# Mutational analysis of a minibinder against dihydroneopterin aldolase

The target is dihydroneopterin aldolase, an enzyme of folate biosynthesis, from Bacteroidota.

Target sequence: MLTVSLHGIKIAAPHGLYPEEQVLGNKFEVDVDVLLATITDSPLPFVDYTLINSIVAGVFLRPELLLEKFVHQIHTELKQHVPDAIKIKVTVRKLHPPMAGDISYAQVYYEA

The site centers on target residues K10 to K27, which run from a strand through a loop and a short helix into another strand. It also takes in the helical stretch around A57 to L61 and the segment from L95 to G101. The binder has 77 residues, with three helices and a loop after helix 1.

Starting binder: NPMTKEELRAEIERLWDKRYRIFLRARARYAGSPKSPYGVPKPVTAALLRDPRFVRYLRRFKAAWAQLEELDREERQ

Predicted structure:
Amino acid sequence: MLTVSLHGIKIAAPHGLYPEEQVLGNKFEVDVDVLLATITDSPLPFVDYTLINSIVAGVFLRPELLLEKFVHQIHTELKQHVPDAIKIKVTVRKLHPPMAGDISYAQVYYEA
Amino acid sequence: NPMTKEELRAEIERLWDKRYRIFLRARARYAGSPKSPYGVPKPVTAALLRDPRFVRYLRRFKAAWAQLEELDREERQ
């Protein structure tokens, strides 16, 4: 099994459900993990990190309010580009949400 | 000298960071006030929108976001 990962993709965007979020926006962090079958020693399977980054950034341009929607859309587009992936995990974190308390992040992930 | 998408994203993040610091100060200043449903002191949002620095950064944030959307649209053509 081979996992190709791009972690720590930072995106600031004007997305959020609450009025405070509409004024401030949010900063997000995205992790992607792509699980592939083990293949011959040469050539290795190719999963393009720049493609992963482009898909993530492109999805965040859409006018969505829920983390679940971003996660699902990223996963769907990744699966279309890497149909042979055994499993794809997409994690989206909303960093330092402006709610009460000192909360490091709120998170949603999907793995299929 | 038009900005690239990467430069616009970096600018957007920088402008978010600046506004977040102003938000934190306002939240601390009004900590004794009644809270919104999201748990933020109710005067905070109005105070931010009256702060000239916050408003300037917010306008730039929105403008950079609009430019990023336009560049993305052009690339899809």
């Amino acid at each position: 099994m081979l996992t190709v990962s791009l972690h720590g993709i930072k995106i600031a965007a004007p997305h959020g459900l609450y009025p405070e979020e509409q004024v401030l926006g949010n900063k997000f962090e995205v992790d992607v993990d792509v699980l592939l079958a083990t293949i011959t020693d040469s050539p290795l399977p190719f999963v393009d990190y720049t493609l992963i980054n482009s898909i993530v950034a492109g999805v965040f341009l859409r006018p969505e309010l829920l983390l679940e929607k971003f996660v699902h859309q990223i996963h769907t587009e990744l699966k279309q580009h890497v149909p042979d992936a055994i499993k794809i995990k997409v994690t989206v974190r909303k960093l330092h949400p402006p709610m009460a308390g000192d909360i490091s992040y709120a998170q949603v992930y999907y793995e299929a | 000298n038009p900005m690239t998408k990467e430069e616009l994203r970096a600018e957007i993040e920088r402008l978010w960071d600046k506004r977040y610091r102003i938000f934190l100060r306002a939240r601390a200043r009004y900590a004794g006030s009644p809270k919104s449903p999201y748990g933020v002191p109710k005067p905070v949002t109005a105070a931010l929108l009256r702060d000239p620095r916050f408003v300037r950064y917010l306008r730039r944030f929105k403008a950079a976001w609009a430019q990023l959307e336009e560049l993305d649209r052009e690339e899809r053509q």

None of these binders was made or assayed, so all structures and effects on binding are predictions. Each mutant is built from and compared with the reference, the best design up to that point. Mutations always refer to the binder.

## S36K/Y38L

S36K/Y38L is expected to reduce affinity relative to the starting design, which remains the reference. In the binder loop, S36 hydrogen-bonds to target E20, while Y38 packs against target Y18, E20, E21, P98 and M99 and hydrogen-bonds to E21 and the A100 backbone. Neither replacement holds a stable contact, suggesting that the loop loses its grip.

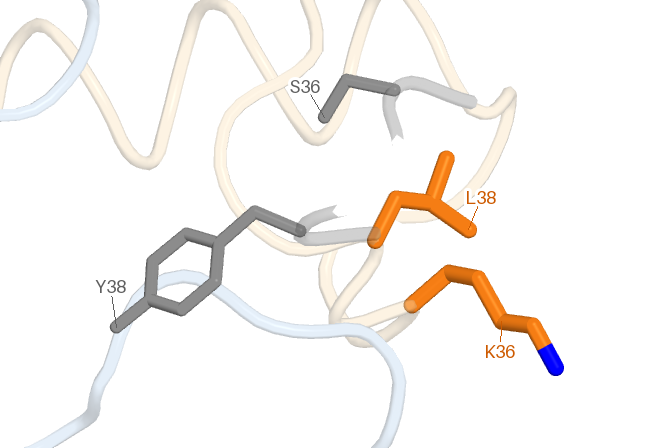
S36K and Y38L, with the old binder overlaid on the new pose, old side chains gray and new ones orange; no target residue (blue in close-ups) is near enough to be drawn. Each close-up shows one of several predicted models, with close polar atoms joined by dashes; some don't hold up in repeat predictions, and the text doesn't count them.

## R19N/Y38Q

R19N/Y38Q is expected to enhance affinity and becomes the reference. In helix 1, N19 gives up the arginine's hydrogen bonds to the backbone of target V23 and L24. Q38 keeps the backbone bond to target A100 and the packing on Y18, E20 and M99. Elsewhere, binder R27 gains a bond to target G101, and binder V40 and T45 add packing. The smaller side chains may let the surrounding region settle closer.

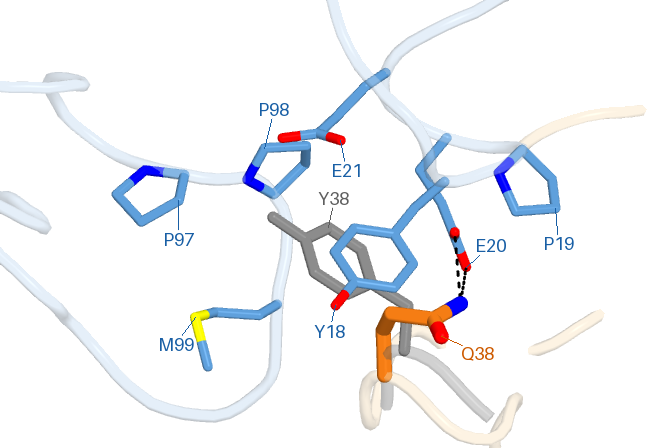
Y38Q beside target Y18, E20, E21, P98 and M99.

## Q38E/L68E

A large reduction in affinity is expected for Q38E/L68E, which is set aside. E38 places a negative charge near target E20, and binder R27 loses its bonds to target M99 and G101. In helix 3, E68 still meets target L61, but a carboxylate is a poor partner for leucine. Both mismatches probably contribute.

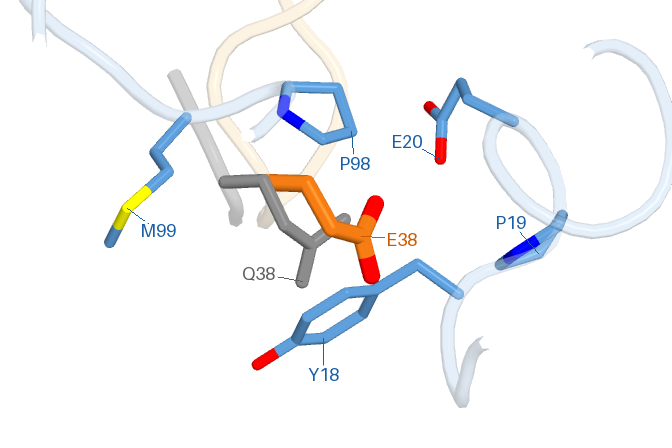
Q38E with target Y18, E20, P98 and M99.

## L58R/D72F

L58R/D72F is expected to enhance affinity, and both helix 3 mutations are carried forward. L58 only grazes target V23, whereas R58 packs against it and hydrogen-bonds to the backbone of Q22 and V23. Arginine has the reach and the donors to engage exposed carbonyls. F72 extends the aspartate's contact with target L61 to A57 and G58, covering a nonpolar helical surface. Their separate shares are unresolved.

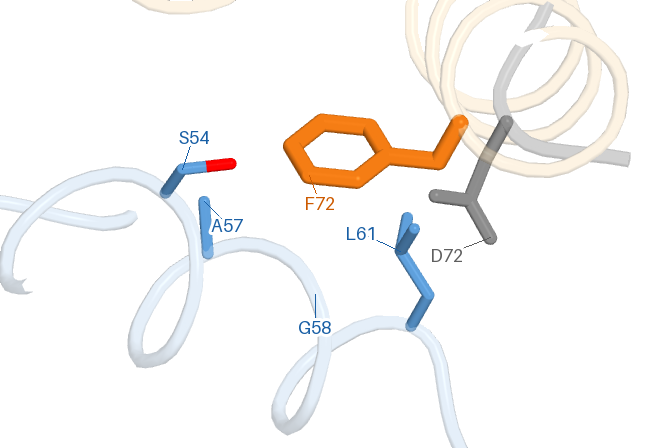
D72F against target S54, A57, G58 and L61.

## R9F/R58A/L68A

R9F/R58A/L68A is expected to reduce affinity and is not retained. In helix 1, F9 trades hydrogen bonds to target K10 and N53 for packing on I11 and L61, while still touching A57. A58 loses the arginine's hold on target Q22 and V23, and A68 scarcely reaches target L61. The truncations are plausible causes, though neither is isolated.

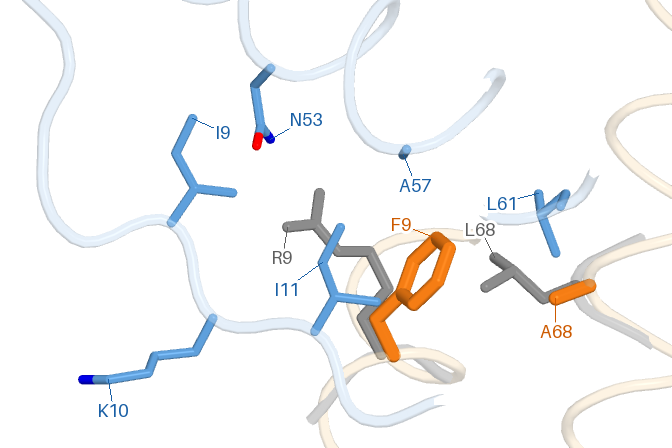
R9F and L68A near target K10, I11, N53, A57 and L61.

## D17Y/L49Y/F61Y

Affinity is expected to fall sharply with D17Y/L49Y/F61Y, so the reference stands. In helix 1, Y17 replaces a salt bridge to target K27 with a hydrogen bond. Y49, in helix 2, still packs on target V23. Y61, in helix 3, exchanges packing on target A12, A13 and P14 for a bond to the A13 backbone, and binder R9 loses its contacts. The new hydrogen bonds apparently fail to offset these losses.

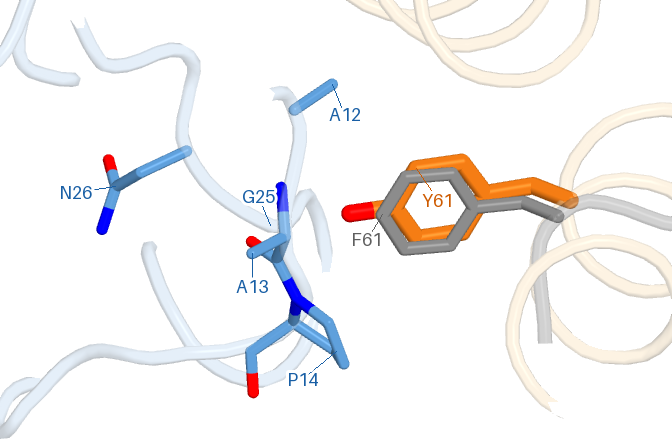
F61Y beside target A12, A13, P14, G25 and N26.

## T45R/F61T

T45R/F61T is expected to reduce affinity and is dropped. In helix 2, R45 keeps the contact with target V23 but loses that with E20, forming no salt bridge despite its charge. T61 reaches only P14 of the target's A12 to P14 stretch. Reduced coverage at both places may explain the decline.

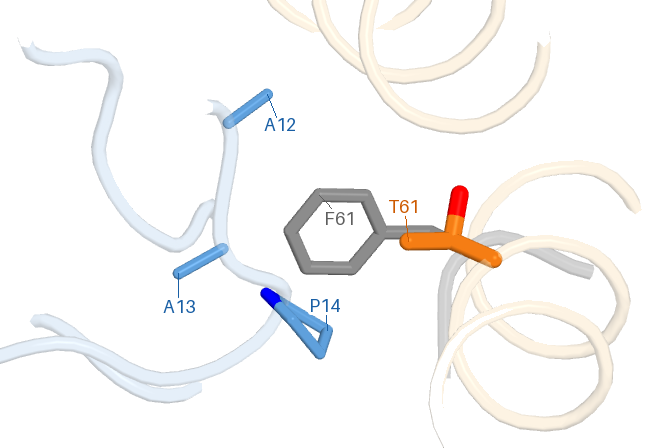
F61T with target A12, A13 and P14.

## E13D/L49E

Reduced affinity is expected for E13D/L49E, leaving the reference in place. Binder E13, in helix 1, packs on target K10 and K27 and forms a salt bridge with K27. The shorter aspartate hardly reaches either. E49 sets a charge against nonpolar target V23. Binder F23 and R27 also lose contacts with the target's P98 to G101 loop, hinting at a wider shift.

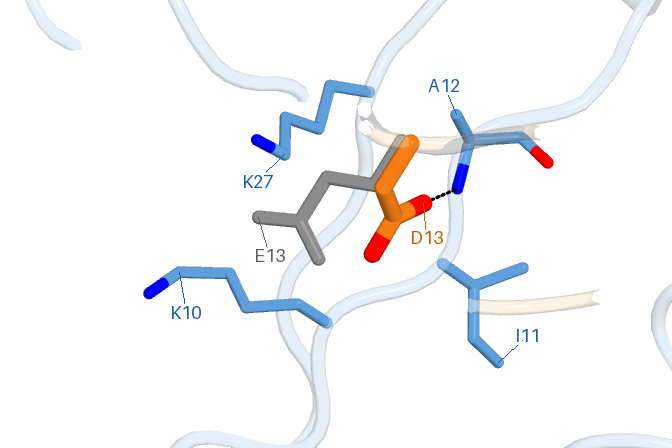
E13D near target K10, I11, A12 and K27.

## R9K/E13K/Q38R

R9K/E13K/Q38R is expected to leave affinity about the same and is not adopted. K9 loses the hydrogen bonds to target K10 and N53, and K13 loses the salt bridge to target K27. R38, however, forms a salt bridge with target E21 and packs on Y18, E20 and M99. Gains in the loop may balance losses in helix 1, or these contacts may simply matter little.

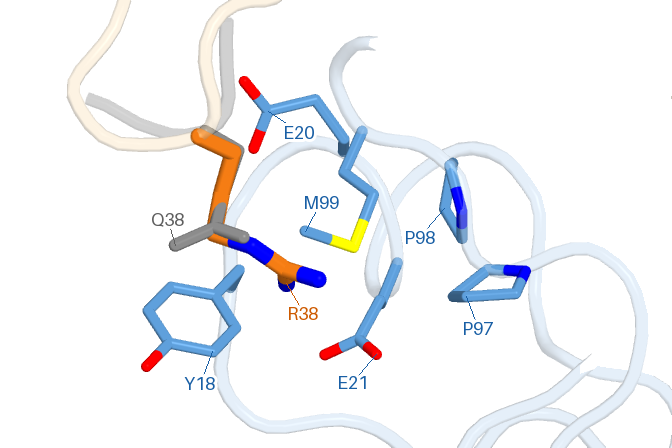
Q38R among target Y18, E20, E21, P98 and M99.

## Y20S/R27V/F72R

Y20S/R27V/F72R is expected to reduce affinity greatly and is discarded. In helix 1, S20 no longer packs on target H96, and V27 has no side-chain donor for the backbone of target M99 and G101. R72 still touches target G58 and L61 but brings a positive charge near R62. Any of these changes could be costly.

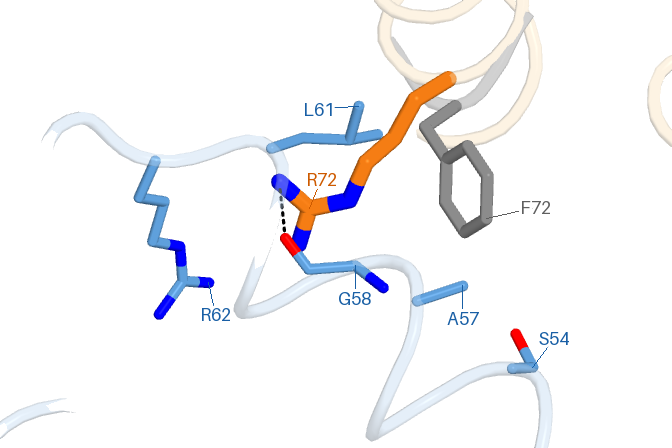
F72R with target A57, G58, L61 and R62.

## F54L/R58K

Although conservative, F54L/R58K is expected to reduce affinity sharply, and the reference is kept. In helix 3, F54 packs on target V23 and L24, which L54 only brushes. K58 still touches target V23 but lacks the arginine's backbone bonds to Q22 and V23. Binder W16, S36 and T45 also lose contacts. This short target helix seems sensitive to side-chain size and geometry.

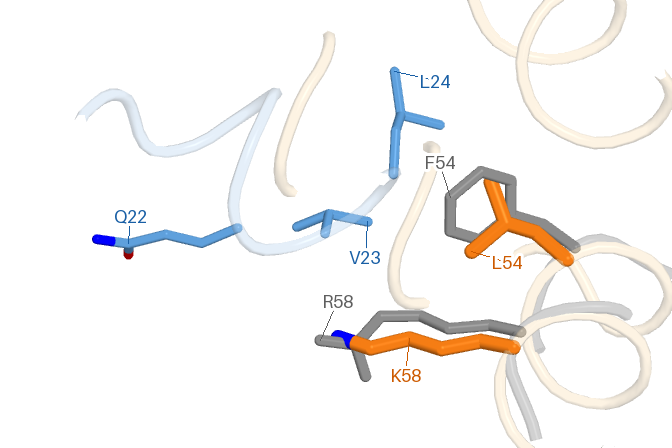
F54L and R58K facing target Q22, V23 and L24.

## Q38K/F54V

Q38K/F54V is expected to reduce affinity and is not carried forward. K38 gains a salt bridge to target E20 and a hydrogen bond to the P98 backbone. V54, however, makes little contact with target V23, and both it and binder W16 lose target L24. As with F54L, poorer packing here is a likely cost, apparently outweighing the new polar contacts.

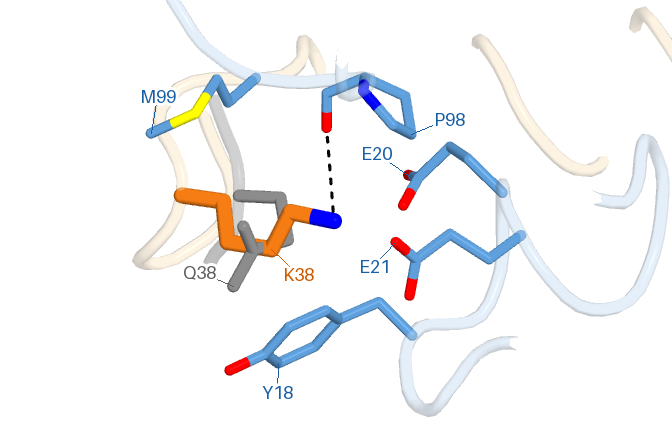
Q38K with target Y18, E20, E21, P98 and M99.

## R9F/I12T/R27K

R9F/I12T/R27K is expected to enhance affinity and becomes the reference. F9 packs on target I11 and A57 at the expense of the bonds to K10 and N53. T12, also in helix 1, largely withdraws from target A12, while binder K27 preserves the bonds to target M99 and G101. Binder W65 gains contacts with target I11 and H15, so better nonpolar packing may underlie the gain. It also suggests that the alanines caused the earlier decline with R9F/R58A/L68A.

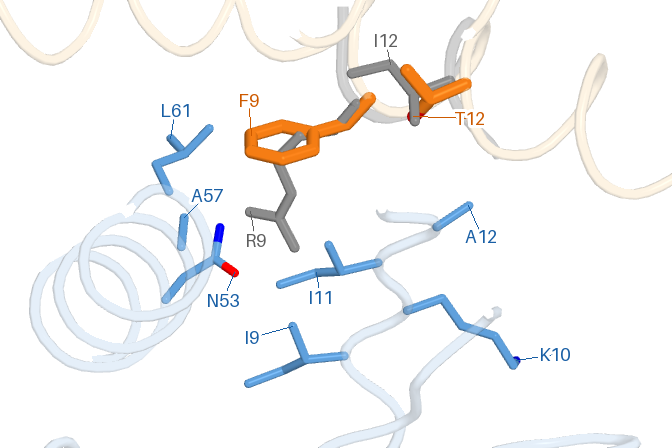
R9F and I12T near target K10, I11, A12, N53 and A57.

## E13N/G39S

E13N/G39S is expected to reduce affinity, so the reference is unchanged. N13 replaces the salt bridge to target K27 with hydrogen bonds to the K10 and A12 backbone. Loop position 39 has only marginal contact as either glycine or serine. Binder F23 and K27 lose their hold on target P98, M99 and G101, perhaps because serine restricts the binder loop or asparagine shifts helix 1.

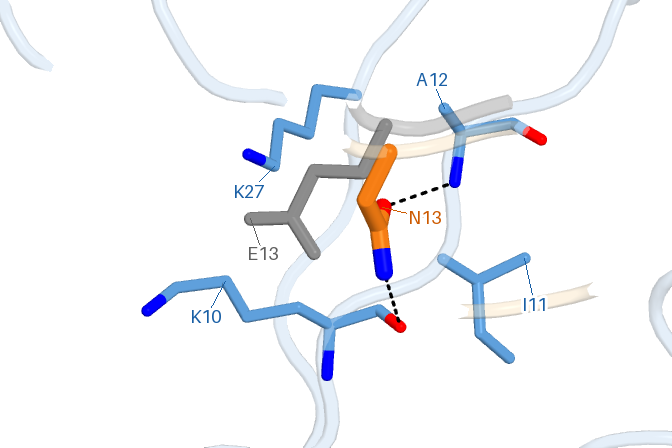
E13N beside target K10, I11, A12 and K27.

## E13W/T45L

Little change in affinity is expected for E13W/T45L, which is not adopted. W13 gives up the salt bridge but spreads over target K10, I11, A12, K27 and L95. L45 adds target P19 to the contacts with E20 and V23. Meanwhile, binder W16 loses target A12 and binder L48 loses target V23, so the added bulk may merely redistribute packing.

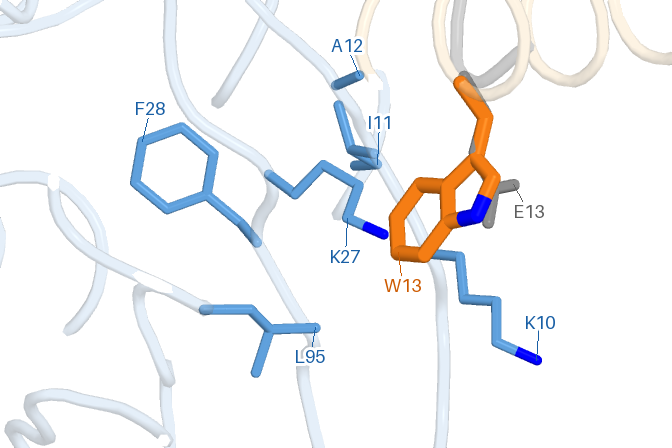
E13W against target K10, I11, A12, K27 and L95.

## F61Q/F72T

F61Q/F72T is expected to leave affinity essentially unchanged, and the reference stays. Q61 keeps the packing on target P14 and hydrogen-bonds to the A12 backbone, while T72 touches only target L61. Binder R58 gains packing and a backbone bond at target P14 but loses its packing on V23. The new bonds may compensate for the missing rings, neither of which appears indispensable.

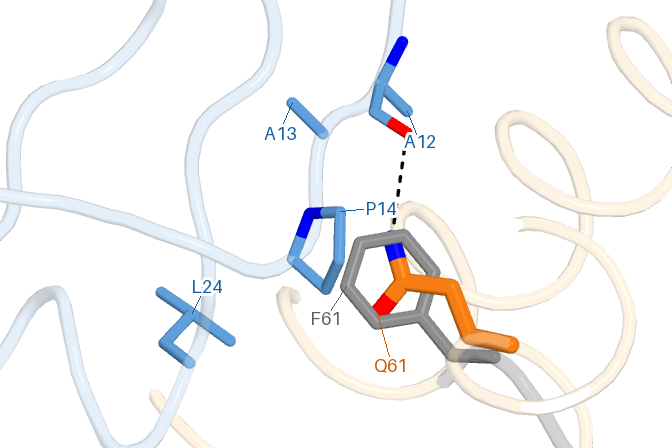
F61Q with target A12, A13, P14 and L24.

## E13F/F23M/R58Y

E13F/F23M/R58Y is expected to reduce affinity greatly and is set aside. The mutated residues previously supplied the salt bridge to target K27, helix 1 packing on target L24 and P98, and the backbone bonds to target Q22 and V23. The mutant cannot be placed reliably on the target, so there are no new contacts to explain the result.

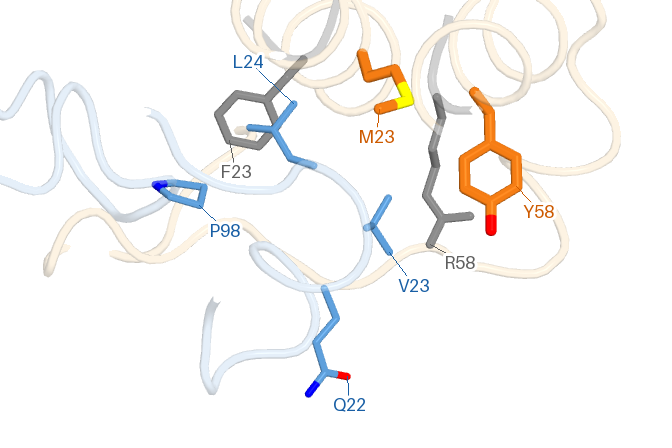
F23M and R58Y overlaid on the earlier design's pose, with target Q22, V23, L24 and P98.

## F9M/W65V/R76T

Affinity is expected to decline with F9M/W65V/R76T, and the reference is retained. M9 only skims target I11 and A57. In helix 3, W65 spans target I11, A13, P14, H15, F60 and L61, of which V65 reaches just P14. T76 removes a positive charge near target R62, but any relief is apparently outweighed by the lost aromatic packing.

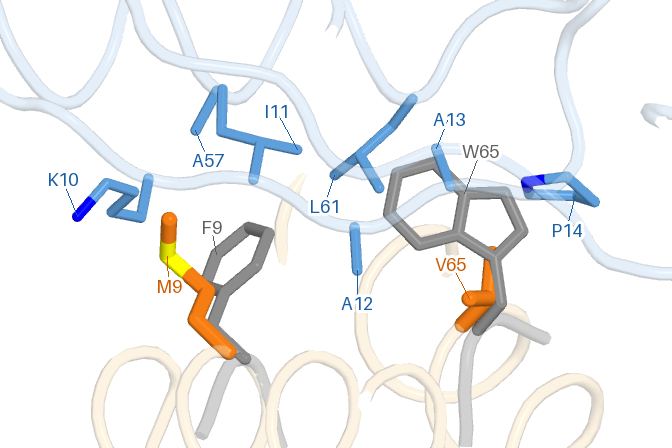
F9M and W65V near target I11, A13, P14, A57 and L61.

## T45V/F72H

T45V/F72H is expected to have little effect on affinity and is not adopted. V45 keeps the contact with target E20 but loses V23. H72 packs on target G58 and L61 as the phenylalanine does. Both replacements roughly preserve shape, which may account for the similar result.

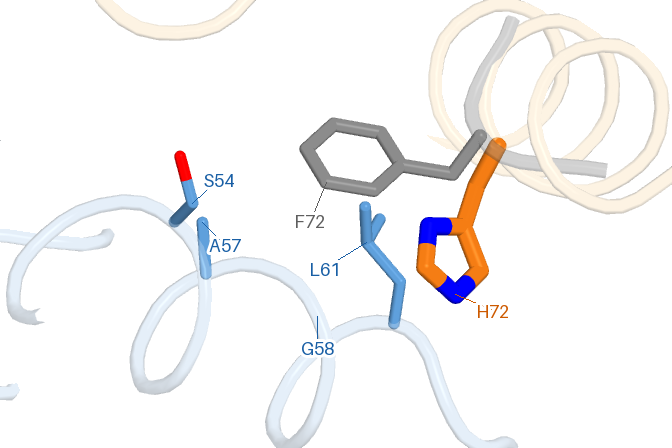
F72H against target S54, A57, G58 and L61.

## The best design and what the predictions favor

The best design combines R9F/I12T/R19N/R27K/Y38Q/L58R/D72F. It is expected to have much higher affinity than the starting binder, and its interface is predicted with confidence.

Final binder: NPMTKEELFAETERLWDKNYRIFLRAKARYAGSPKSPQGVPKPVTAALLRDPRFVRYRRRFKAAWAQLEELFREERQ

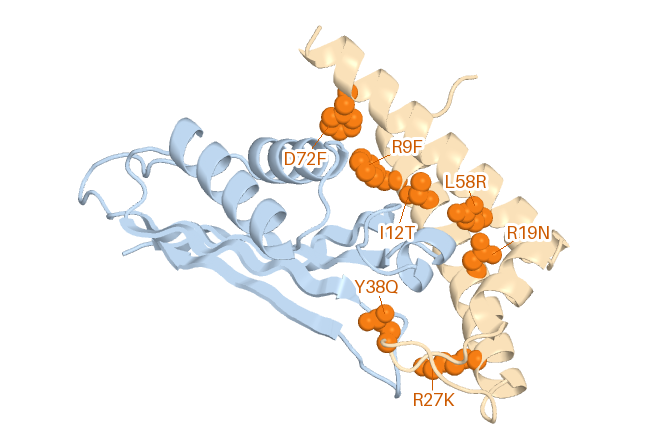
The whole final complex, with the target pale blue, the binder pale orange and side chains that differ from the start as orange spheres.

Because every mutant combines mutations, the preferences at single positions are inferences. The predictions favor broad aromatic packing: binder F54 and F23 around target V23, L24 and P98, and binder W65 and F9 across the surface formed by target I11, P14, A57 and L61. Binder W16, never mutated, covers target L24 to K27 and bonds to its backbone, while binder Y20 meets target H96.

They also favor long hydrogen-bond donors aimed at the target backbone: arginine at binder position 58 for Q22 and V23, and lysine or arginine at 27 for M99 and G101. Binder loop position 38 suits glutamine or arginine with its backbone bond to target A100 intact. Binder E13 and D17 complement target K27, although the salt bridge from position 13 appears replaceable. Binder positions 45, 61 and 72 tolerate some uncharged alternatives.

The predictions disfavor smaller side chains at binder positions 54 and 65, replacement of binder R58, and acidic residues facing target E20, V23 or L61. Positive charge at binder position 72, near target R62, is also best avoided.